# Designing a minibinder against interleukin-1

The target is interleukin-1: MEEPKIELIKHPQLMNVQDINHRVWVLQGQTLIAVPRKHHTVPVTCQHMENLEKDRGNSIYLGLKELELCLFCTKGGEWPILQLKEQNIMDLYKQPKPVKPFLFYHSQSGRNSTFESVAFLGWFIAVSSEGGYPLILTQDLGKAHVTDFVLAT

The starting binder is: MSVEEEVEKFLRFLMREFRRYVEQLKKKKGREPTEEEIRRIMKAMVKQYGNYLEFLLEKLEEEQQ

Modelled complex:
Amino acid sequence: MEEPKIELIKHPQLMNVQDINHRVWVLQGQTLIAVPRKHHTVPVTCQHMENLEKDRGNSIYLGLKELELCLFCTKGGEWPILQLKEQNIMDLYKQPKPVKPFLFYHSQSGRNSTFESVAFLGWFIAVSSEGGYPLILTQDLGKAHVTDFVLAT
Amino acid sequence: MSVEEEVEKFLRFLMREFRRYVEQLKKKKGREPTEEEIRRIMKAMVKQYGNYLEFLLEKLEEEQQ
Repeated sequence: MEEPKIELIKHPQLMNVQDINHRVWVLQGQTLIAVPRKHHTVPVTCQHMENLEKDRGNSIYLGLKELELCLFCTKGGEWPILQLKEQNIMDLYKQPKPVKPFLFYHSQSGRNSTFESVAFLGWFIAVSSEGGYPLILTQDLGKAHVTDFVLAT
Repeated sequence: MSVEEEVEKFLRFLMREFRRYVEQLKKKKGREPTEEEIRRIMKAMVKQYGNYLEFLLEKLEEEQQ
């Protein structure tokens, strides 16, 4: 007899990310870069999970679909940096305490979203306004970097 | 674009980023950065951009077969 043990296992929710300059995220050399979408572009699909402990608002874990990689914030020297780390997003989700280096506050204003590092408040996921370069964390919301993204499902 | 052109663009981008980080630190501190502060900027840039630079190097080596 087949066991109907499809427990209500929460699955990562999927999202497609573009910045406000219509660039998409692609994975090159273990690094996410933001590029214009072209015929041969293979954008990553992101996945996210809500933090189980909801005492800090709309925090989420962010990962790449099918790639056991999560976005991770760590101190790189003078400032925190954004990296991809080999990590199963469900393992983070199941942790009894929030794993802050992997958490981002997701805020949405109008059609634009931002992602602020929970471990490093004031630092946001950003892409260069020029495009074609690795995603970073920034605390400078000036013109050199774009921190606003548009999500599609 | 050739891989060499991609590398040159990235190196120029890194130079602009370095200058931007230095200027931000100067504005925050109100003074020129110390040698240790420059070292920390360089460390962060190596960690932030090093993997992509290695990726570009690997592409260049593949083209030289």

All structures and binding outcomes here are computational predictions, and none has been measured.

1. Problem: Is F10H+R16H+L25Q+Q48M predicted to retain less affinity than the parent sequence, the best design so far? Solution: Yes, far less. The variant cannot be placed reliably. It replaces binder Phe10 against target Tyr133, binder Arg16 in a salt bridge with target Glu130, binder Leu25 near target Glu78, and binder Gln48 against target Ile81 and Ile136, so any could be responsible.

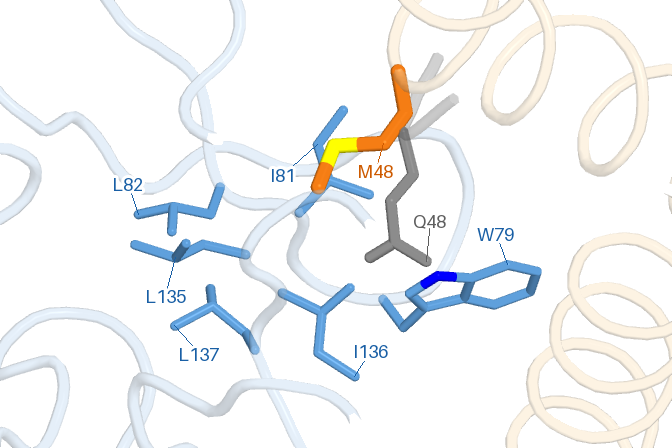
Q48M, old side chain gray and new orange, with target Ile81, Leu82 and Ile136 in blue. Here and below, any dashes link polar atoms that lie close in one sampled model; the discussion ignores those that don't recur across predictions.

2. Problem: Does Y52F make the modelled binder stickier? Solution: No, about equally sticky, so the parent sequence stays. The ring loses target Thr31 but still rests on Ile33 and Pro134, suggesting that its hydroxyl is dispensable.

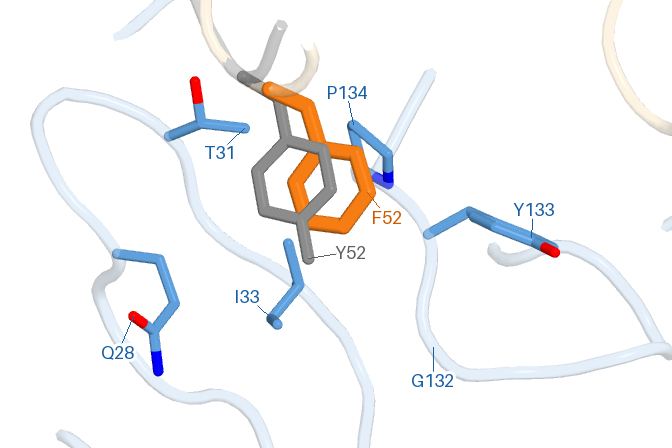
Y52F with target Thr31, Ile33 and Pro134.

3. Problem: Is F13Y predicted to be beneficial, detrimental or neutral? Solution: Beneficial, and it joins the parent sequence. The ring stays against target Tyr133, leaves Ser128 and hydrogen-bonds to His145, which loses its bond to binder Glu17. A hydroxyl may suit this partly polar patch.

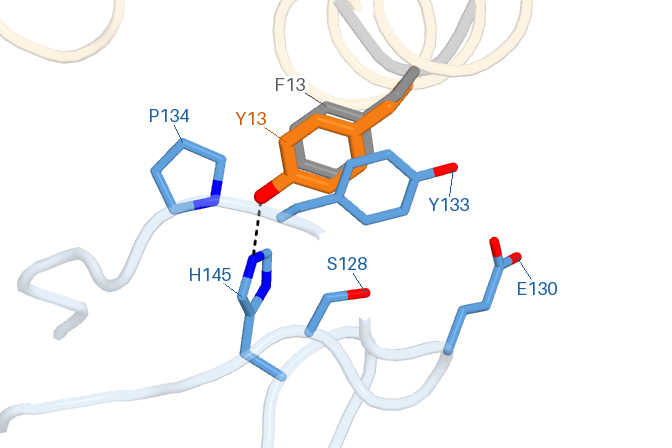
F13Y with target Ser128, Tyr133 and His145.

4. Problem: Is R16K+E17H+Y21W+Y52Q predicted to be the better binder? Solution: No, far worse. Binder Lys16 keeps the salt bridge, and binder Trp21 still meets target Trp79. Binder Gln52 hydrogen-bonds to target Gln28 but abandons Thr31 and Ile33, so lost ring packing may contribute.

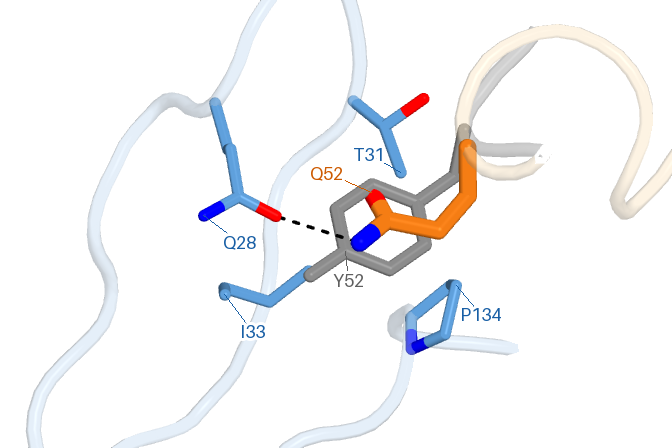
Y52Q with target Gln28, Thr31, Ile33 and Pro134.

5. Problem: What is the binding consequence of F10W+Y13F+E17S+Y21M? Solution: Reduced predicted binding. Binder Trp10 and Met21 keep their predecessors' packing partners. Binder Phe13 loses the hydrogen bond to target His145, making the missing hydroxyl a suspect.

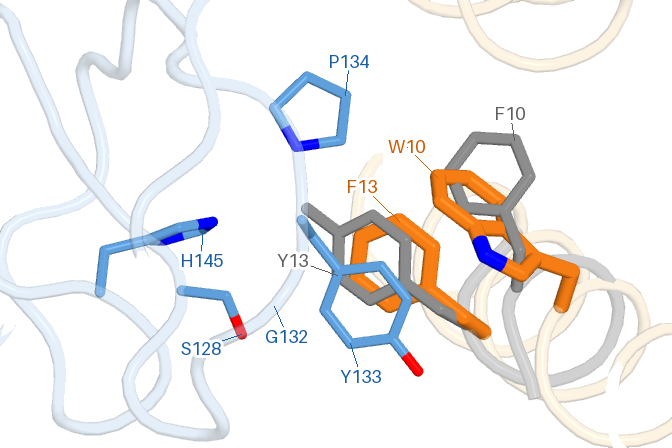
Y13F and F10W with target Tyr133, Pro134 and His145.

6. Problem: Should we expect Y13R+E17D+Y21P+Y52W to leave binding intact or change it? Solution: Expect a large change for the worse. No dependable binding arrangement emerges. Rings that met target Tyr133 and Trp79 are gone, and proline may disrupt the binder's first helix.

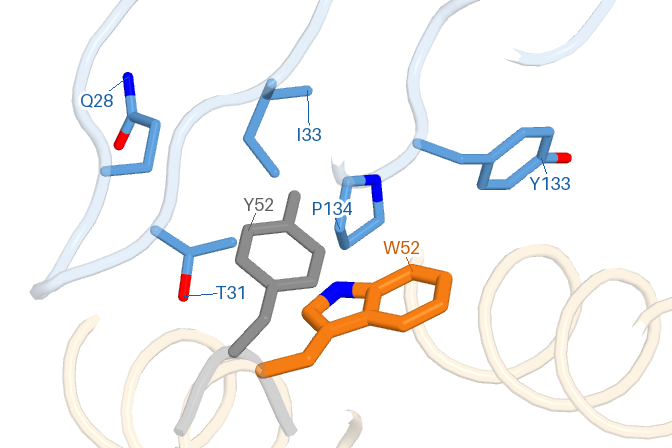
Y52W, laid onto the earlier design's pose, with target Thr31, Ile33 and Pro134.

7. Problem: Does K9W+F10I+Y21W+Q48Y retain less predicted affinity than the parent sequence? Solution: Yes, much less. Its placement is too uncertain to read contacts from. Tyrosine may be too bulky for binder Gln48's spot against target Ile81 and Ile136.

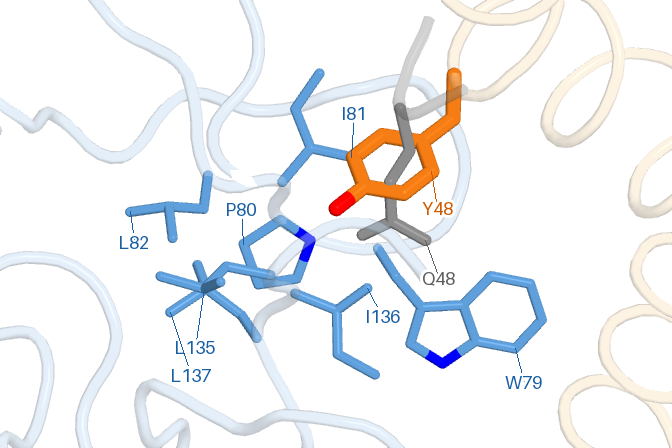
Q48Y with target Trp79, Ile81 and Ile136.

8. Problem: Is Y13V+R16K+Y21L+Y52L expected to make this binder stickier? Solution: No, far less sticky, with no trustworthy fit. Smaller aliphatic side chains replace the tyrosines lying against target Tyr133, Trp79 and Pro134, and probably cover those surfaces poorly.

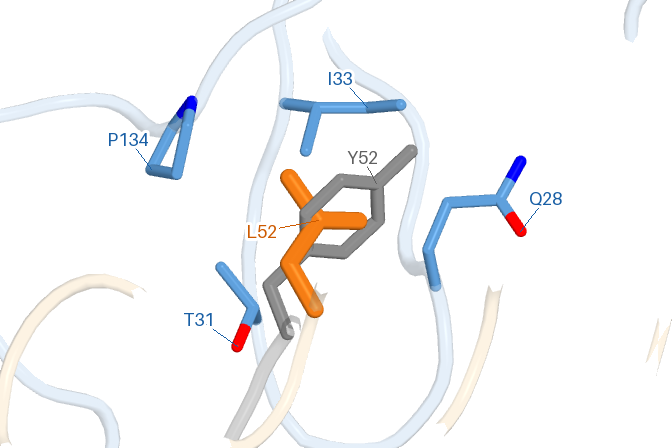
Y52L with target Thr31, Ile33 and Pro134.

9. Problem: Which label fits E4L: beneficial, detrimental or neutral? Solution: Predicted neutral, and it is not kept. Neither side chain at binder position 4 makes lasting contact with the target, which probably explains the result.

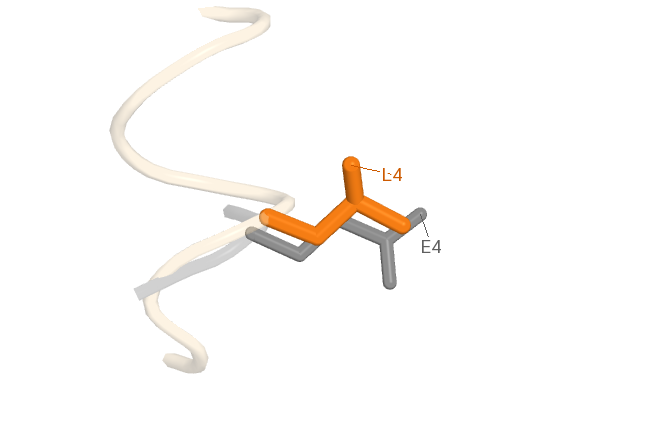
E4L, with no target residue close enough to draw.

10. Problem: Is R20I+Y21R+Q24M+A44S predicted to be the better binder? Solution: Yes, and it becomes the parent sequence. Binder Ile20 settles against target Asp140 and His145, which the parent sequence's arginine only grazes. Binder Met24 trades a hydrogen bond to target Asp140 for packing against Trp79, Gln139 and Asp140. Binder Arg21 stays on target Trp79, binder Ser44 adds packing against target Gly76, and binder Glu17 regains its bond to target His145. Closer packing plausibly helps, though no mutation earns the credit alone.

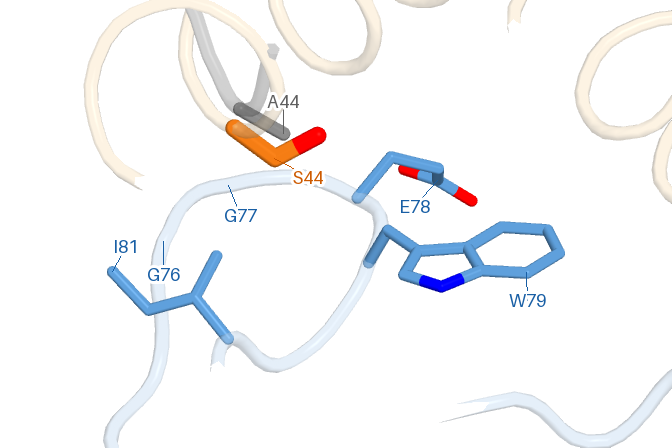
A44S with target Gly76, Glu78 and Trp79.

11. Problem: What does V3A+K9R+Y13F+K47L mean for binding? Solution: Reduced predicted binding. Binder Arg9 gains a hydrogen bond to target Tyr133, and binder Leu47 reaches target Ile81. These gains do not explain the decline, but losing binder Tyr13's hydroxyl might.

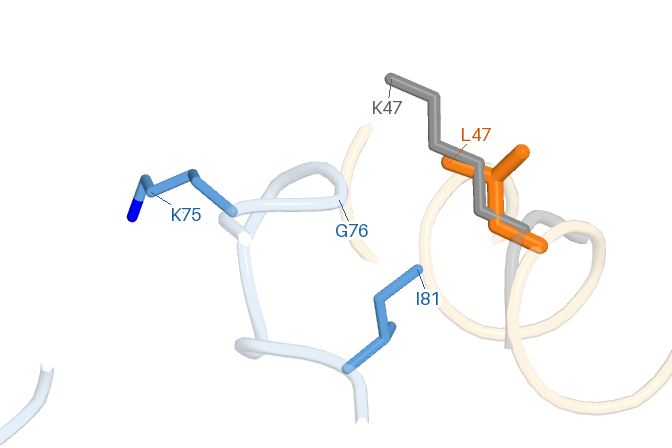
K47L with target Lys75, Gly76 and Ile81.

12. Problem: Should R16H+E17Q+I20V+F55Y leave binding intact or change it? Solution: Predicted binding becomes far worse. The salt bridge to target Glu130 disappears, as do binder Glu17's hydrogen bond and binder Ile20's packing. A new bond from binder Tyr55 to target Gln28 apparently cannot compensate.

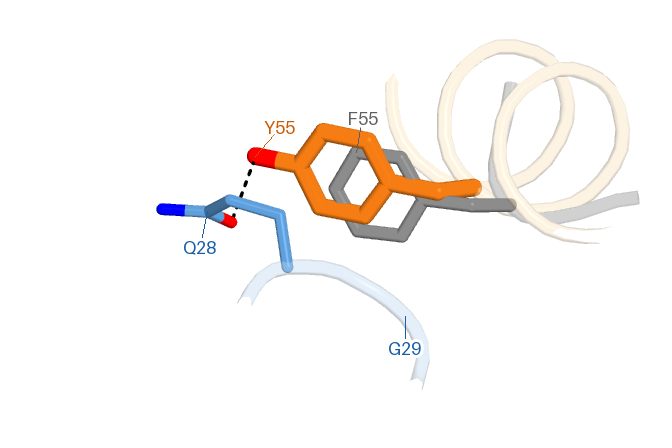
F55Y with target Gln28 and Gly29.

13. Problem: Does Y13I retain less computed affinity than the parent sequence? Solution: Yes, far less. Isoleucine still touches target Tyr133 and adds Glu130, so contacts alone do not explain this. Its branched shape may be a poor substitute for a flat, hydroxyl-tipped ring.

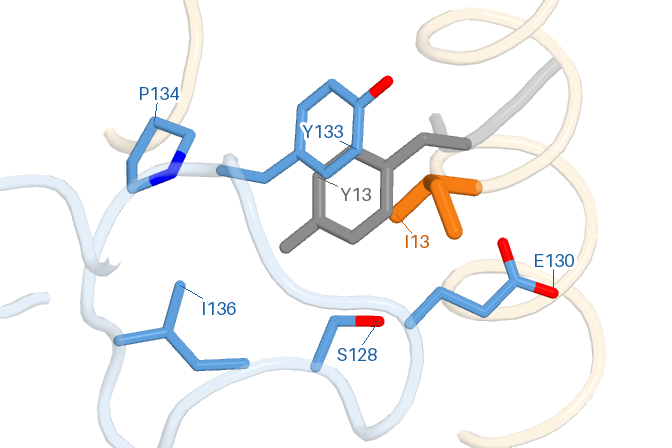
Y13I with target Ser128, Glu130 and Tyr133.

14. Problem: Does Y13F make the modelled binder stickier? Solution: No, less sticky. Phenylalanine keeps target Tyr133 and adds Ser128. This isolates the hydroxyl as useful, although binder Tyr13 in this parent sequence shows no bond to target His145, so that bond cannot be the whole explanation.

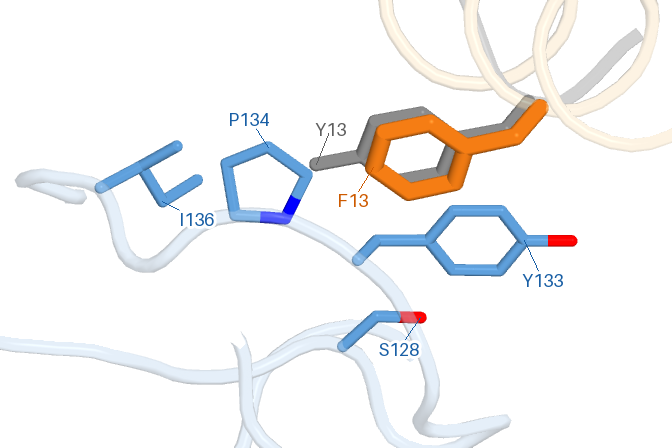
Y13F with target Ser128, Tyr133 and Pro134.

15. Problem: What is the binding consequence of Y13F+I20Y+R21F+S44G? Solution: Greatly reduced predicted binding. Binder Tyr20 gains a bond to target Thr138, but binder Gly44 loses packing against target Gly76 and Trp79, and binder Gln48 loses its bond to target Leu82's backbone. These losses may compound that of the hydroxyl.

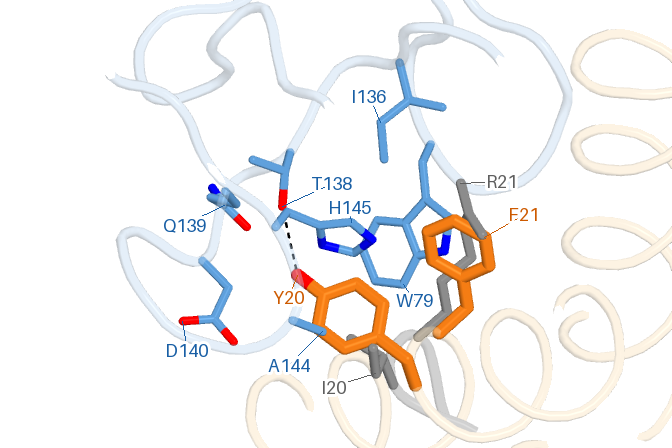
I20Y and R21F with target Trp79, Thr138, Asp140 and His145.

16. Problem: Should we expect E17D+R40P+Y49F+F55H to preserve binding or change it? Solution: Expect it to worsen sharply, with no convincing placement. Proline cannot reproduce binder Arg40's salt bridge to target Glu78 and may distort the second helix.

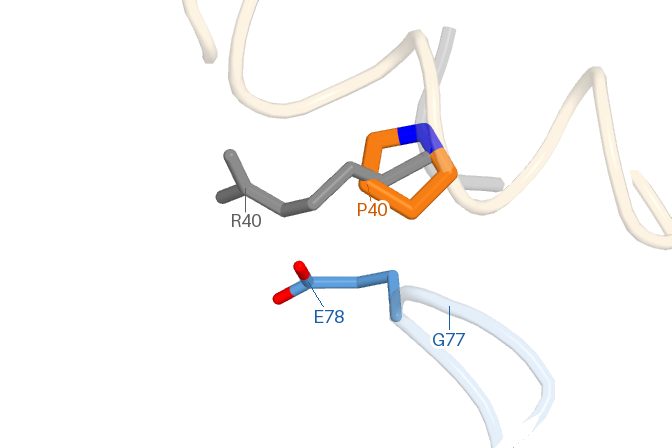
R40P, laid onto the earlier design's pose, with target Gly77 and Glu78.

17. Problem: Does K9I+Y13W+R16W+R21V retain less predicted affinity? Solution: Yes, much less. Binder Trp13 gains a hydrogen bond to target Ser128, while binder Trp16 swaps the salt bridge with target Glu130 for contact with Ala144. Losing that charge pair and the tyrosine may outweigh the new bonds.

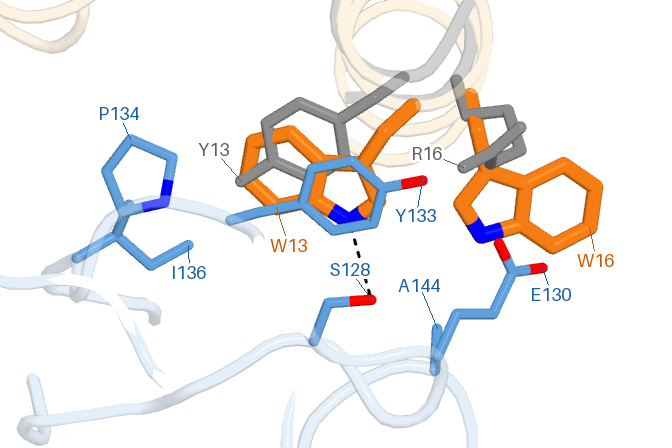
Y13W and R16W with target Ser128, Glu130, Tyr133 and Ala144.

18. Problem: Is L25I+K43F+S44R+Q48N predicted to make the binder stickier? Solution: No, far less sticky, and its position is uncertain. Arginine may crowd the target loop around Gly76, while asparagine may fall short of the target Leu82 and Leu135 backbone that binder Gln48 bonds to.

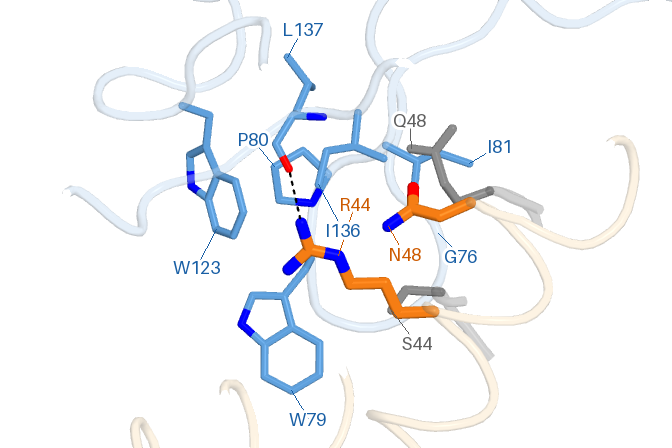
S44R and Q48N with target Gly76, Trp79, Ile81 and Ile136.

19. Problem: Is S44Q+K47W+Y52Q+F55Q beneficial, detrimental or neutral? Solution: Predicted to be strongly detrimental. Binder Gln44 bonds to target Trp79's backbone, but the backbone bonds to target Gly76 and Glu78 vanish, suggesting that larger side chains unsettle the fit against this loop. Binder Gln52 also leaves target Thr31 and Ile33.

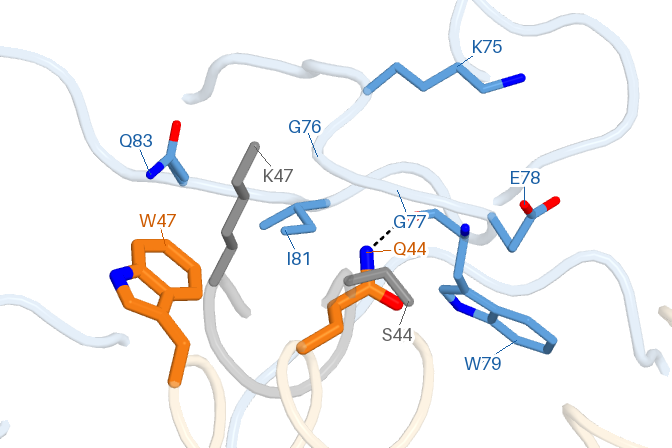
S44Q and K47W with target Gly76, Trp79, Ile81 and Gln83.

The best design carries F13Y+R20I+Y21R+Q24M+A44S, has a confidently modelled interface and is predicted to bind far better than the start: MSVEEEVEKFLRYLMREFRIRVEMLKKKKGREPTEEEIRRIMKSMVKQYGNYLEFLLEKLEEEQQ

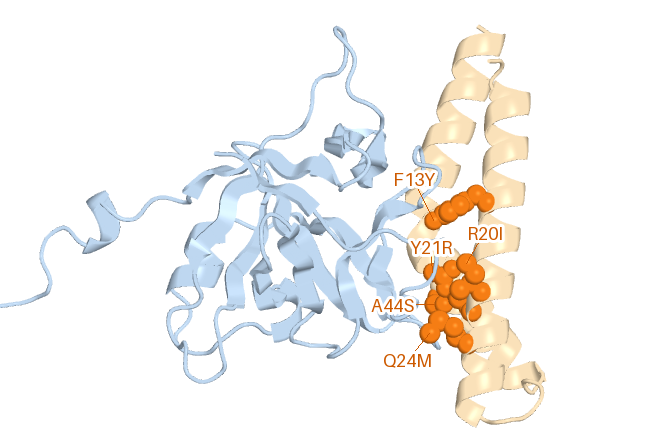
The final complex, target pale blue and binder pale orange, with side chains that differ from the start as orange spheres.

On the binder's first helix, the predictions most clearly favor tyrosine at position 13, beside Phe10 and against target Tyr133. Variants with several mutations also suggest a positive charge at 16 for target Glu130, glutamate at 17 for target His145, and hydrophobic side chains at 20 and 24 near target Asp140, with position 21 covering target Trp79.

On the second helix, the predictions favor binder Arg40 opposite target Glu78, a small residue such as serine at 44, and binder Gln48 reaching the target backbone. Aromatic rings at 49, 52 and 55 cover target Pro134, Ile33 and Gln28, and either tyrosine or phenylalanine serves at 52. The predictions argue against prolines within the helices, bulk at 44, and trading ring packing or salt bridges for scattered hydrogen bonds, though these warnings rest on mutations made together.